The target is an HTH hxlR-type domain-containing protein from Gammaproteobacteria.

Target sequence: MKWHELGEMNCPIARTLSIFGDRWTLLIIRNAFMKTRRFDDFQKQLGITRHLLTERINRLVEQKIFEKVLYHEAPKRYEYKLTEKGLALYPIIVTMSTWGNIWQNENKQFPELRYLHKNCGQLTSPSLTCDCCKQPIDARQMSPVYVSGEE

Starting binder: NDWDDDDPNSLDGQMNKLHLELDQYQIQLARSKESGEKNDEGLTVAQIAAKIEALYRAIYRVYKKMQ

The predicted pose of the binder on its target:
Amino acid sequence: MKWHELGEMNCPIARTLSIFGDRWTLLIIRNAFMKTRRFDDFQKQLGITRHLLTERINRLVEQKIFEKVLYHEAPKRYEYKLTEKGLALYPIIVTMSTWGNIWQNENKQFPELRYLHKNCGQLTSPSLTCDCCKQPIDARQMSPVYVSGEE
Amino acid sequence: NDWDDDDPNSLDGQMNKLHLELDQYQIQLARSKESGEKNDEGLTVAQIAAKIEALYRAIYRVYKKMQ
């Protein structure tokens, strides 16, 4: 399925995958959360071709996940910074990490990645809860429903 | 919004650098274990593993300072 076909779907998961449905784009975003901002640093850290990185970064700027910012005039040099839209991806990255600690960790061969929640001071593996009753999300107790603002 | 601030000497900046460096050495370790070859810095598998262990300890020390 082509990128633009995913972006046209009613399913919001499919539209999201039109942006980062490959192995590299979420890793680019993850490194941006660690304050990587320059093209050559992304390339060195991820070890991907210049052509691929150019294509992915340009898409992130087009989708307003990155902002391209001039930081040097002669020669012109740019940084790529996360926007508010880009910062809103953090819970997705953290949730993937929580799942990976348990389910992509055969024989517990890898240490867990946890997150210091600065507000409460604890190392946490964040989880999703229902915004109405605060109970954990259980696949057996959920049903997806499309809603409109007119109904 | 302080997100745009980047102080590499802050505890957050130190943590970011350590995690990025750890990631790079983990990739190099996996490649060197498969090939038997040294990495681009000339480090053996054992030396790469030692770098990784030191980075885990450094990450823990920075975390303790953040508490």

All structures and outcomes here are computed predictions of the interface, and none has been tested by experiment.

## Variant 1

With N1→K/N16→V/I27→Q, the modelled interface deteriorates. In the starting binder, N1 of the N-terminal loop grazes target E84, while N16 and I27 in helix 1 rest against target M34 and brush target Q45, respectively. The variant cannot be placed reliably, and any of the edits could be responsible.

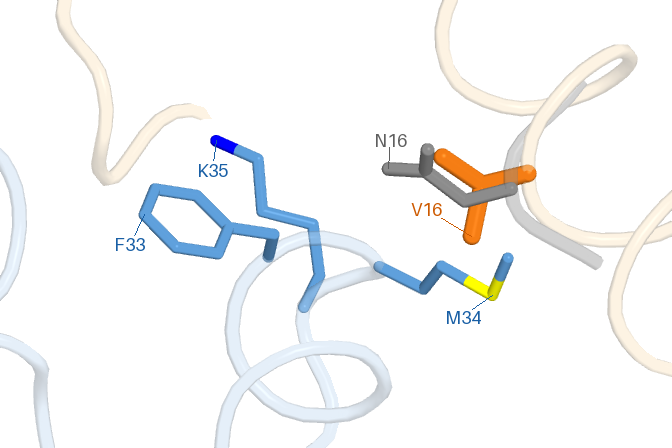
N16→V near target F33, M34 and K35, with the old side chain gray, the new one orange and target residues blue. Here and below, any dashes link polar atoms that lie close in one sampled model; a bond that most other predictions lack is treated as absent in the text.

## Variant 2

Q67→E leaves predicted affinity essentially unchanged. The binder's C-terminal glutamine only skims target G121, and glutamate finds no lasting partner, so there is probably little at stake here. The starting design remains the parent sequence.

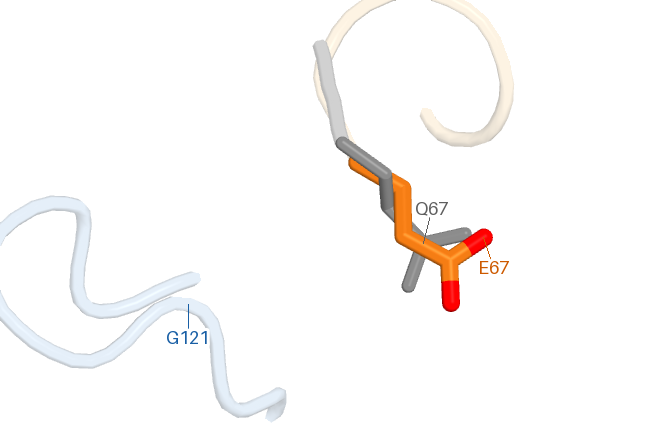
Q67→E beside target G121.

## Variant 3

N16→D/L20→W is a poorer predicted binder, with no dependable placement. In helix 1, L20 normally nestles among target N31, M34 and Q45. Tryptophan may be too large there, or a charge at position 16 may sit badly against target M34.

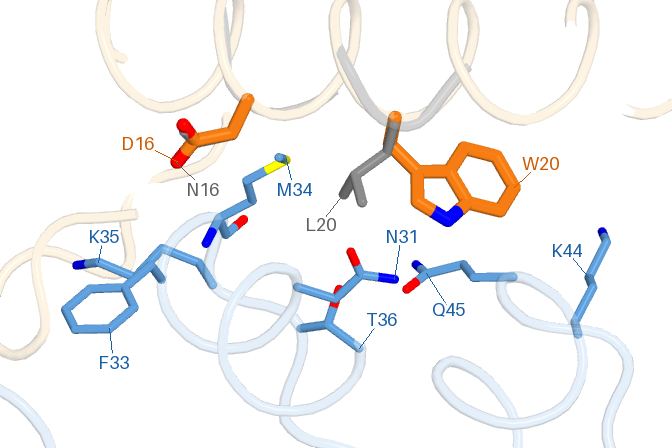
N16→D/L20→W laid onto the earlier pose, with target N31, M34 and Q45.

## Variant 4

Predicted affinity decreases with N16→I alone, and the docking becomes uncertain. A hydrophobic side chain might seem a natural partner for target M34, but the small, neutral, polar asparagine apparently suits this spot better.

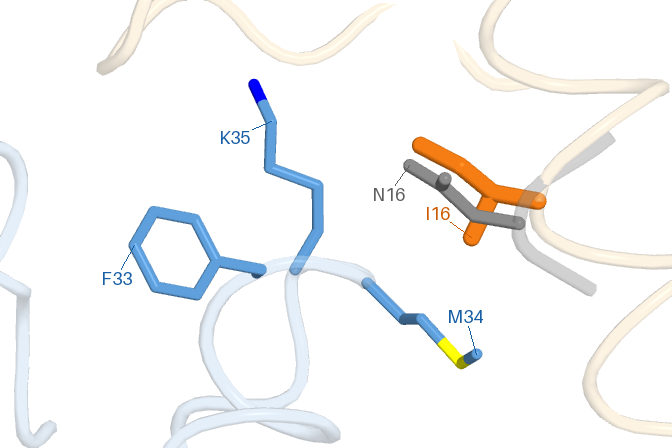
N16→I near target F33, M34 and K35.

## Variant 5

N16→T/Q24→R also decreases predicted affinity and leaves the binding mode unresolved. Binder Q24, in helix 1, lies against target Q45, where arginine would bring positive charge near target K44. Threonine, like valine and isoleucine, is β-branched and may fit position 16 poorly, though branching would not explain the aspartate variant.

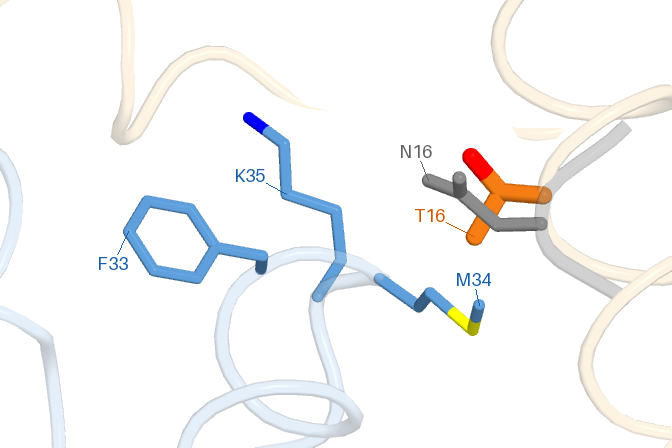
N16→T near target F33, M34 and K35.

## Variant 6

W3→F/L29→Y is about as good a predicted binder as the parent sequence. Phenylalanine keeps the loop tryptophan's contacts with target F33, K35, L82 and L87, suggesting that a smaller ring suffices. A backbone hydrogen bond to target R37 goes, while binder Q24 gains bonds to the backbone of target K44 and Q45. Position 29 stays off the interface. Neither edit is kept.

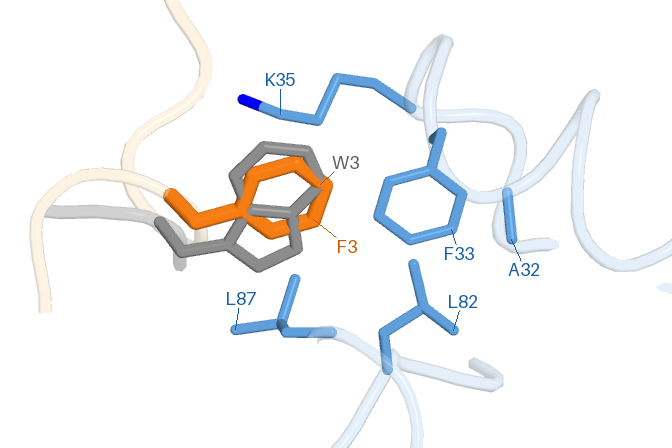
W3→F among target F33, K35, L82 and L87.

## Variant 7

The modelled interface improves with W3→Y/D4→Y. Y3 still lies against target F33, K35 and L87 and adds a hydrogen bond to the F33 backbone. Where D4 offered only a backbone bond to target R37, Y4 contacts target K35, R37, K81 and L82 and bonds to the backbone of A32 and L82. Binder N1 also reaches that L82 backbone, though binder D5 loses its bond to target K35.

Tyrosine plausibly suits both sites because its ring covers nonpolar surface while its hydroxyl can satisfy main-chain groups. This becomes the parent sequence.

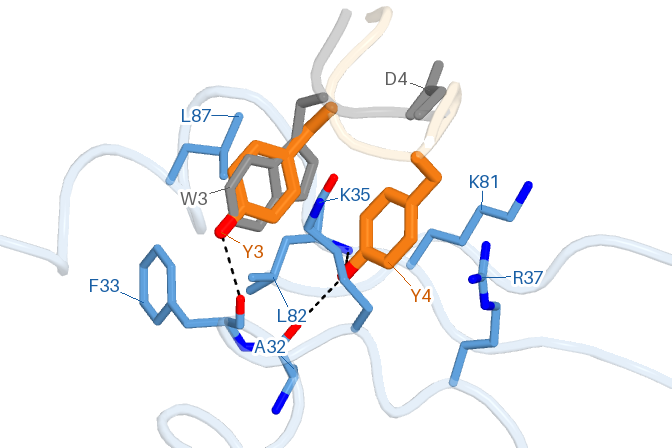
W3→Y/D4→Y with target A32, F33, K35, R37, K81 and L82.

## Variant 8

Y3→W/L20→W lowers predicted affinity, and no convincing complex emerges. Tryptophan gives up the hydroxyl at position 3, but the starting design accommodated it there. Crowding at position 20 near target M34 is therefore a suspect, although not isolated.

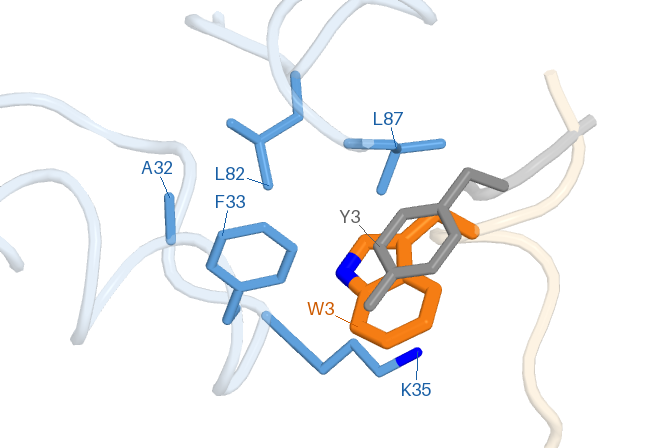
Y3→W among target F33, K35, L82 and L87.

## Variant 9

Y3→V/D6→E is a much poorer predicted binder, without a trustworthy pose. Valine is probably too short to span target F33, K35 and L87. Glutamate preserves the loop's charge, but its extra length could disturb the salt bridge from D6 to target R37.

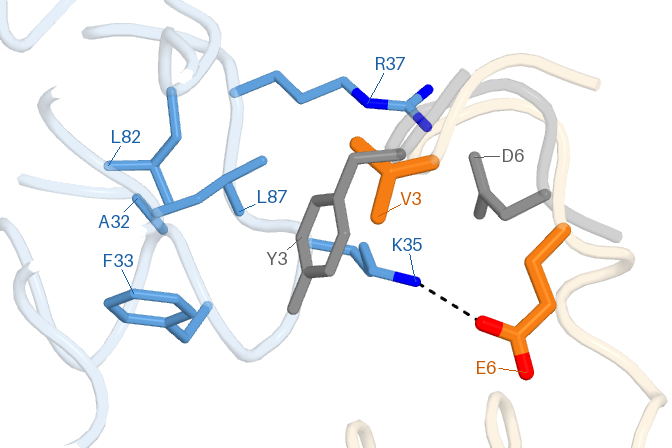
Y3→V/D6→E near target F33, K35, R37 and L87.

## Variant 10

Predicted affinity decreases sharply with N1→Q/Y3→N/D12→E, and the binder's position becomes uncertain. The edits lengthen N1, which bonds to the target L82 backbone, and D12 in helix 1, which pairs with target K118. As in variant 9, position 3 loses its ring, a plausible shared cause.

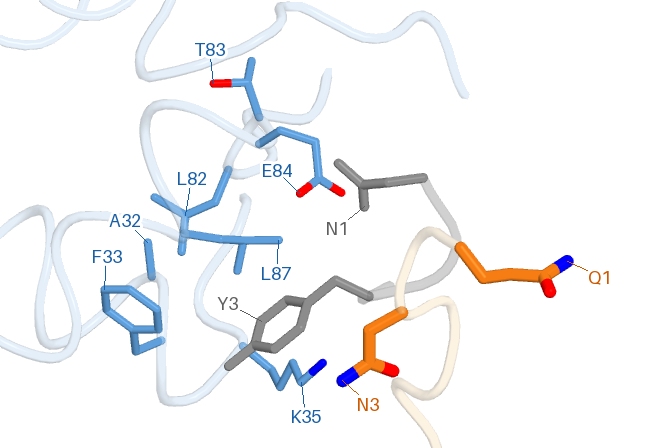
N1→Q/Y3→N near target F33, L82, E84 and L87.

## Variant 11

Under Y3→F/Y4→D/E53→K, the modelled interface deteriorates. F3 keeps the nonpolar contacts but loses the hydrogen bond to the target F33 backbone, and D4 retains only a backbone link to target R37. Position 53 in helix 2 has no stable contact either way, so the lost tyrosines are the likelier explanation.

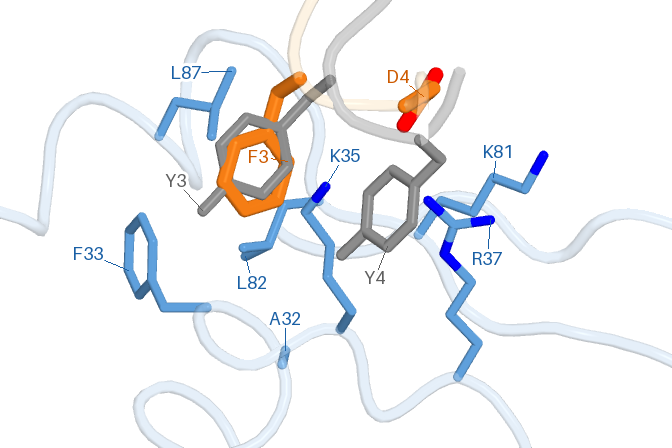
Y3→F/Y4→D with target A32, F33, K35, R37 and L82.

## Variant 12

Y56→W/Y63→G increases predicted affinity. In helix 2, W56 takes over the contact with target P111, and proline is a good partner for aromatic rings. Glycine gives up target L116 and L123, and binder M66 also leaves L116. Meanwhile binder D6, Q24 and R31 gain contacts with target K35, K44 and G47, respectively. A small shift of the binder may outweigh the losses, though the contacts do not settle this. Both edits carry forward.

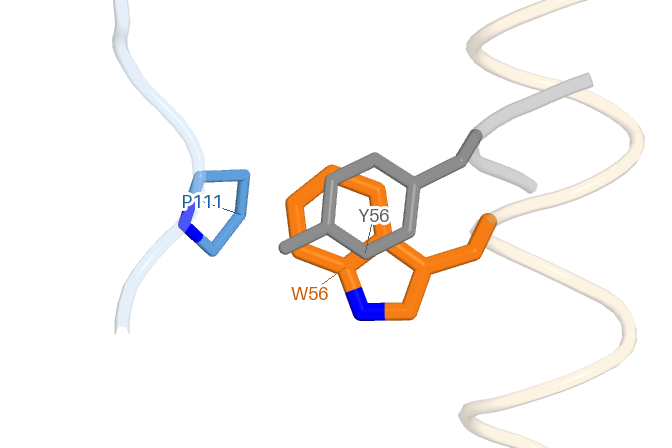
Y56→W against target P111.

## Variant 13

R31→Y makes a poorer predicted binder. From helix 1, arginine touches target G47 and hydrogen-bonds to its backbone, whereas tyrosine makes no sustained contact. The long, flexible donor seems better able to reach this target loop.

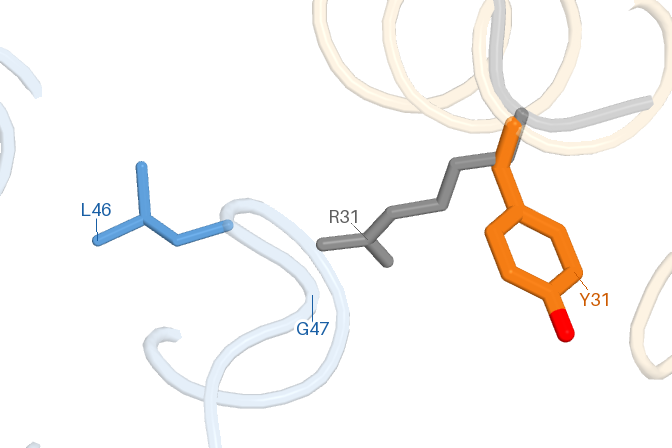
R31→Y near target L46 and G47.

## Variant 14

With Y3→F/W56→Q, predicted affinity decreases. F3 again lacks the bond to the target F33 backbone, and Q56 no longer holds target P111. Binder H19 gains contact with target M34, apparently too little to compensate. Either edit could account for the decline.

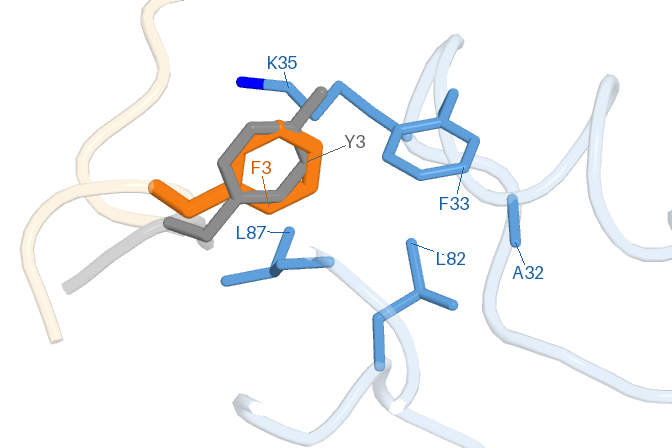
Y3→F among target F33, K35 and L87.

## Variant 15

Q24→M improves the modelled interface and enters the parent sequence. Methionine meets the same target residues as glutamine, K44 and Q45, so no new partner explains the gain. Its nonpolar chain may fit their aliphatic portions better, without an amide to desolvate.

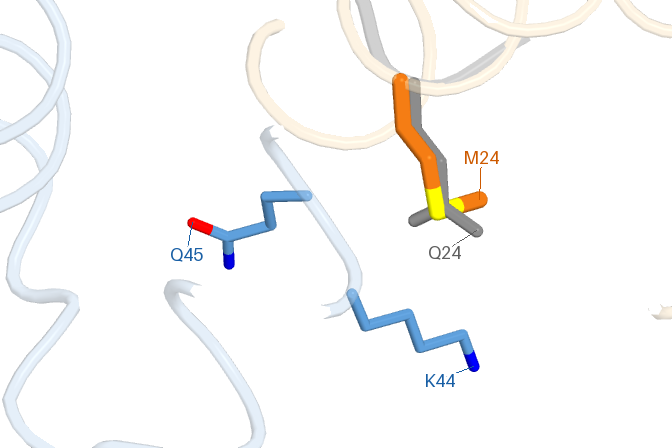
Q24→M against target K44 and Q45.

## Variant 16

The modelled interface deteriorates markedly with N1→D/Y4→D. D1 loses the hydrogen bonds to target L82 and E84, perhaps repelled by the glutamate. D4 keeps only contact with target K81 and a backbone bond to R37. Binder D5 regains its bond to target K35, but the salt bridge from binder D6 to target R37 disappears.

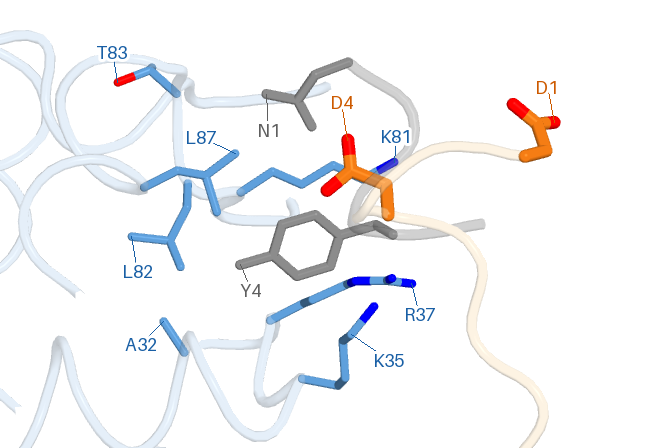
N1→D/Y4→D near target K35, R37, K81 and L82.

## Variant 17

N1→F/D6→H/Y60→S brings a large decrease in predicted affinity. F1 cannot reproduce asparagine's bonds to target L82 and E84, and H6 stays against target K35 but forfeits the salt bridge to R37. Y60 in helix 2 only grazed target P111, so the polar losses in the loop probably matter more.

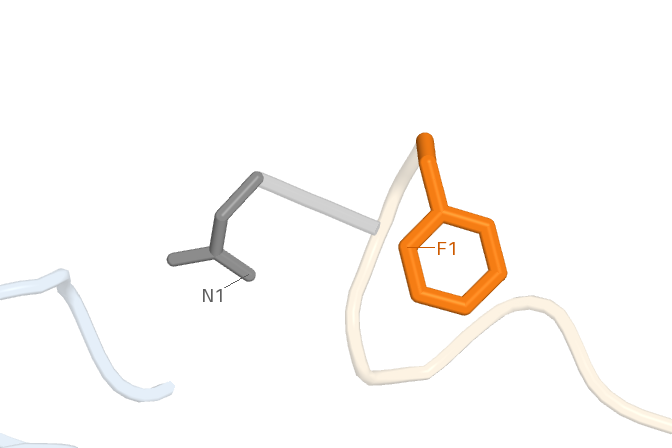
N1→F, with the old binder laid onto the new pose and no target residue close enough to draw.

## Variant 18

N1→S/L20→Y is a far poorer predicted binder. Serine seems too short to maintain the bonds at position 1. Y20 abandons target N31 and M34 and hydrogen-bonds to target D41. Binder D23 picks up target Q45, but binder M24 loses it and binder D6 slips off target K35, suggesting that the bulkier ring disturbs the fit.

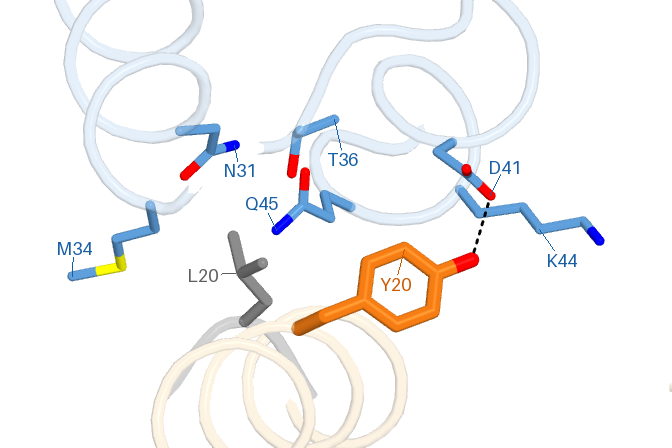
L20→Y with target N31, M34, D41 and Q45.

## Variant 19

Predicted affinity increases with D23→G/W56→Y/G63→Y, and all three edits are kept. Y56 stays on target P111, Y63 recovers target L123, and binder M66 returns to target L116. In helix 1, G23 gives up a salt bridge and only skims target R30. The restored helix 2 contacts may help, but this reverses the favorable edits of variant 12, so removing D23 or having M24 present may matter too.

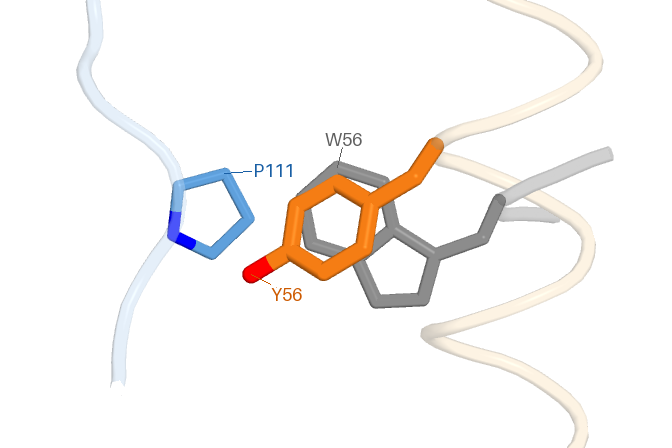
W56→Y against target P111.

## What the target wants

Variant 19 is the best design overall. It differs from the start by W3→Y/D4→Y/D23→G/Q24→M and is a far better predicted binder, with a confidently modelled interface.

Final binder: NDYYDDDPNSLDGQMNKLHLELGMYQIQLARSKESGEKNDEGLTVAQIAAKIEALYRAIYRVYKKMQ

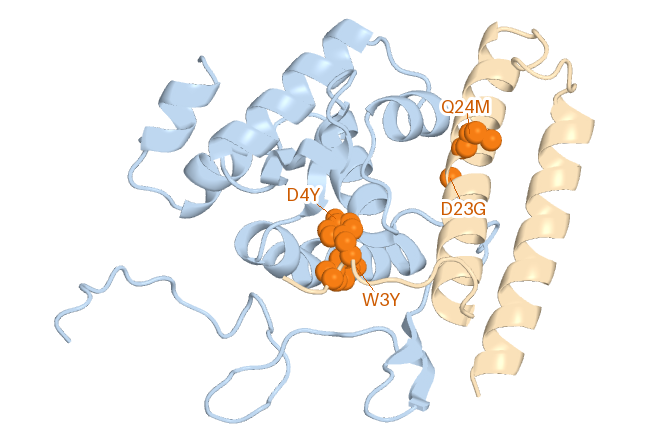
The final complex, with the target pale blue, the binder pale orange and side chains that differ from the start as orange spheres.

In the binder's N-terminal loop, the predictions favor tyrosines at positions 3 and 4, covering the target surface around F33, K35 and L82 while bonding to its backbone. They also favor keeping N1 for the target L82 backbone and D6 for target R37.

Along helix 1, they favor a small neutral amide at 16 and leucine at 20 beside target M34, methionine at 24 against target K44 and Q45, and arginine at 31 for target G47. Binder D12 retains its salt bridge to target K118, whereas the one from D23 appears dispensable. In helix 2, an aromatic at 56 suits target P111, while the value of Y63 seems to depend on context.

The predictions argue against nonaromatic residues at 3, aspartate at 4, β-branched residues at 16, large rings at 20 and tyrosine at 31. Of these warnings, only isoleucine at 16 and tyrosine at 31 rest on single edits.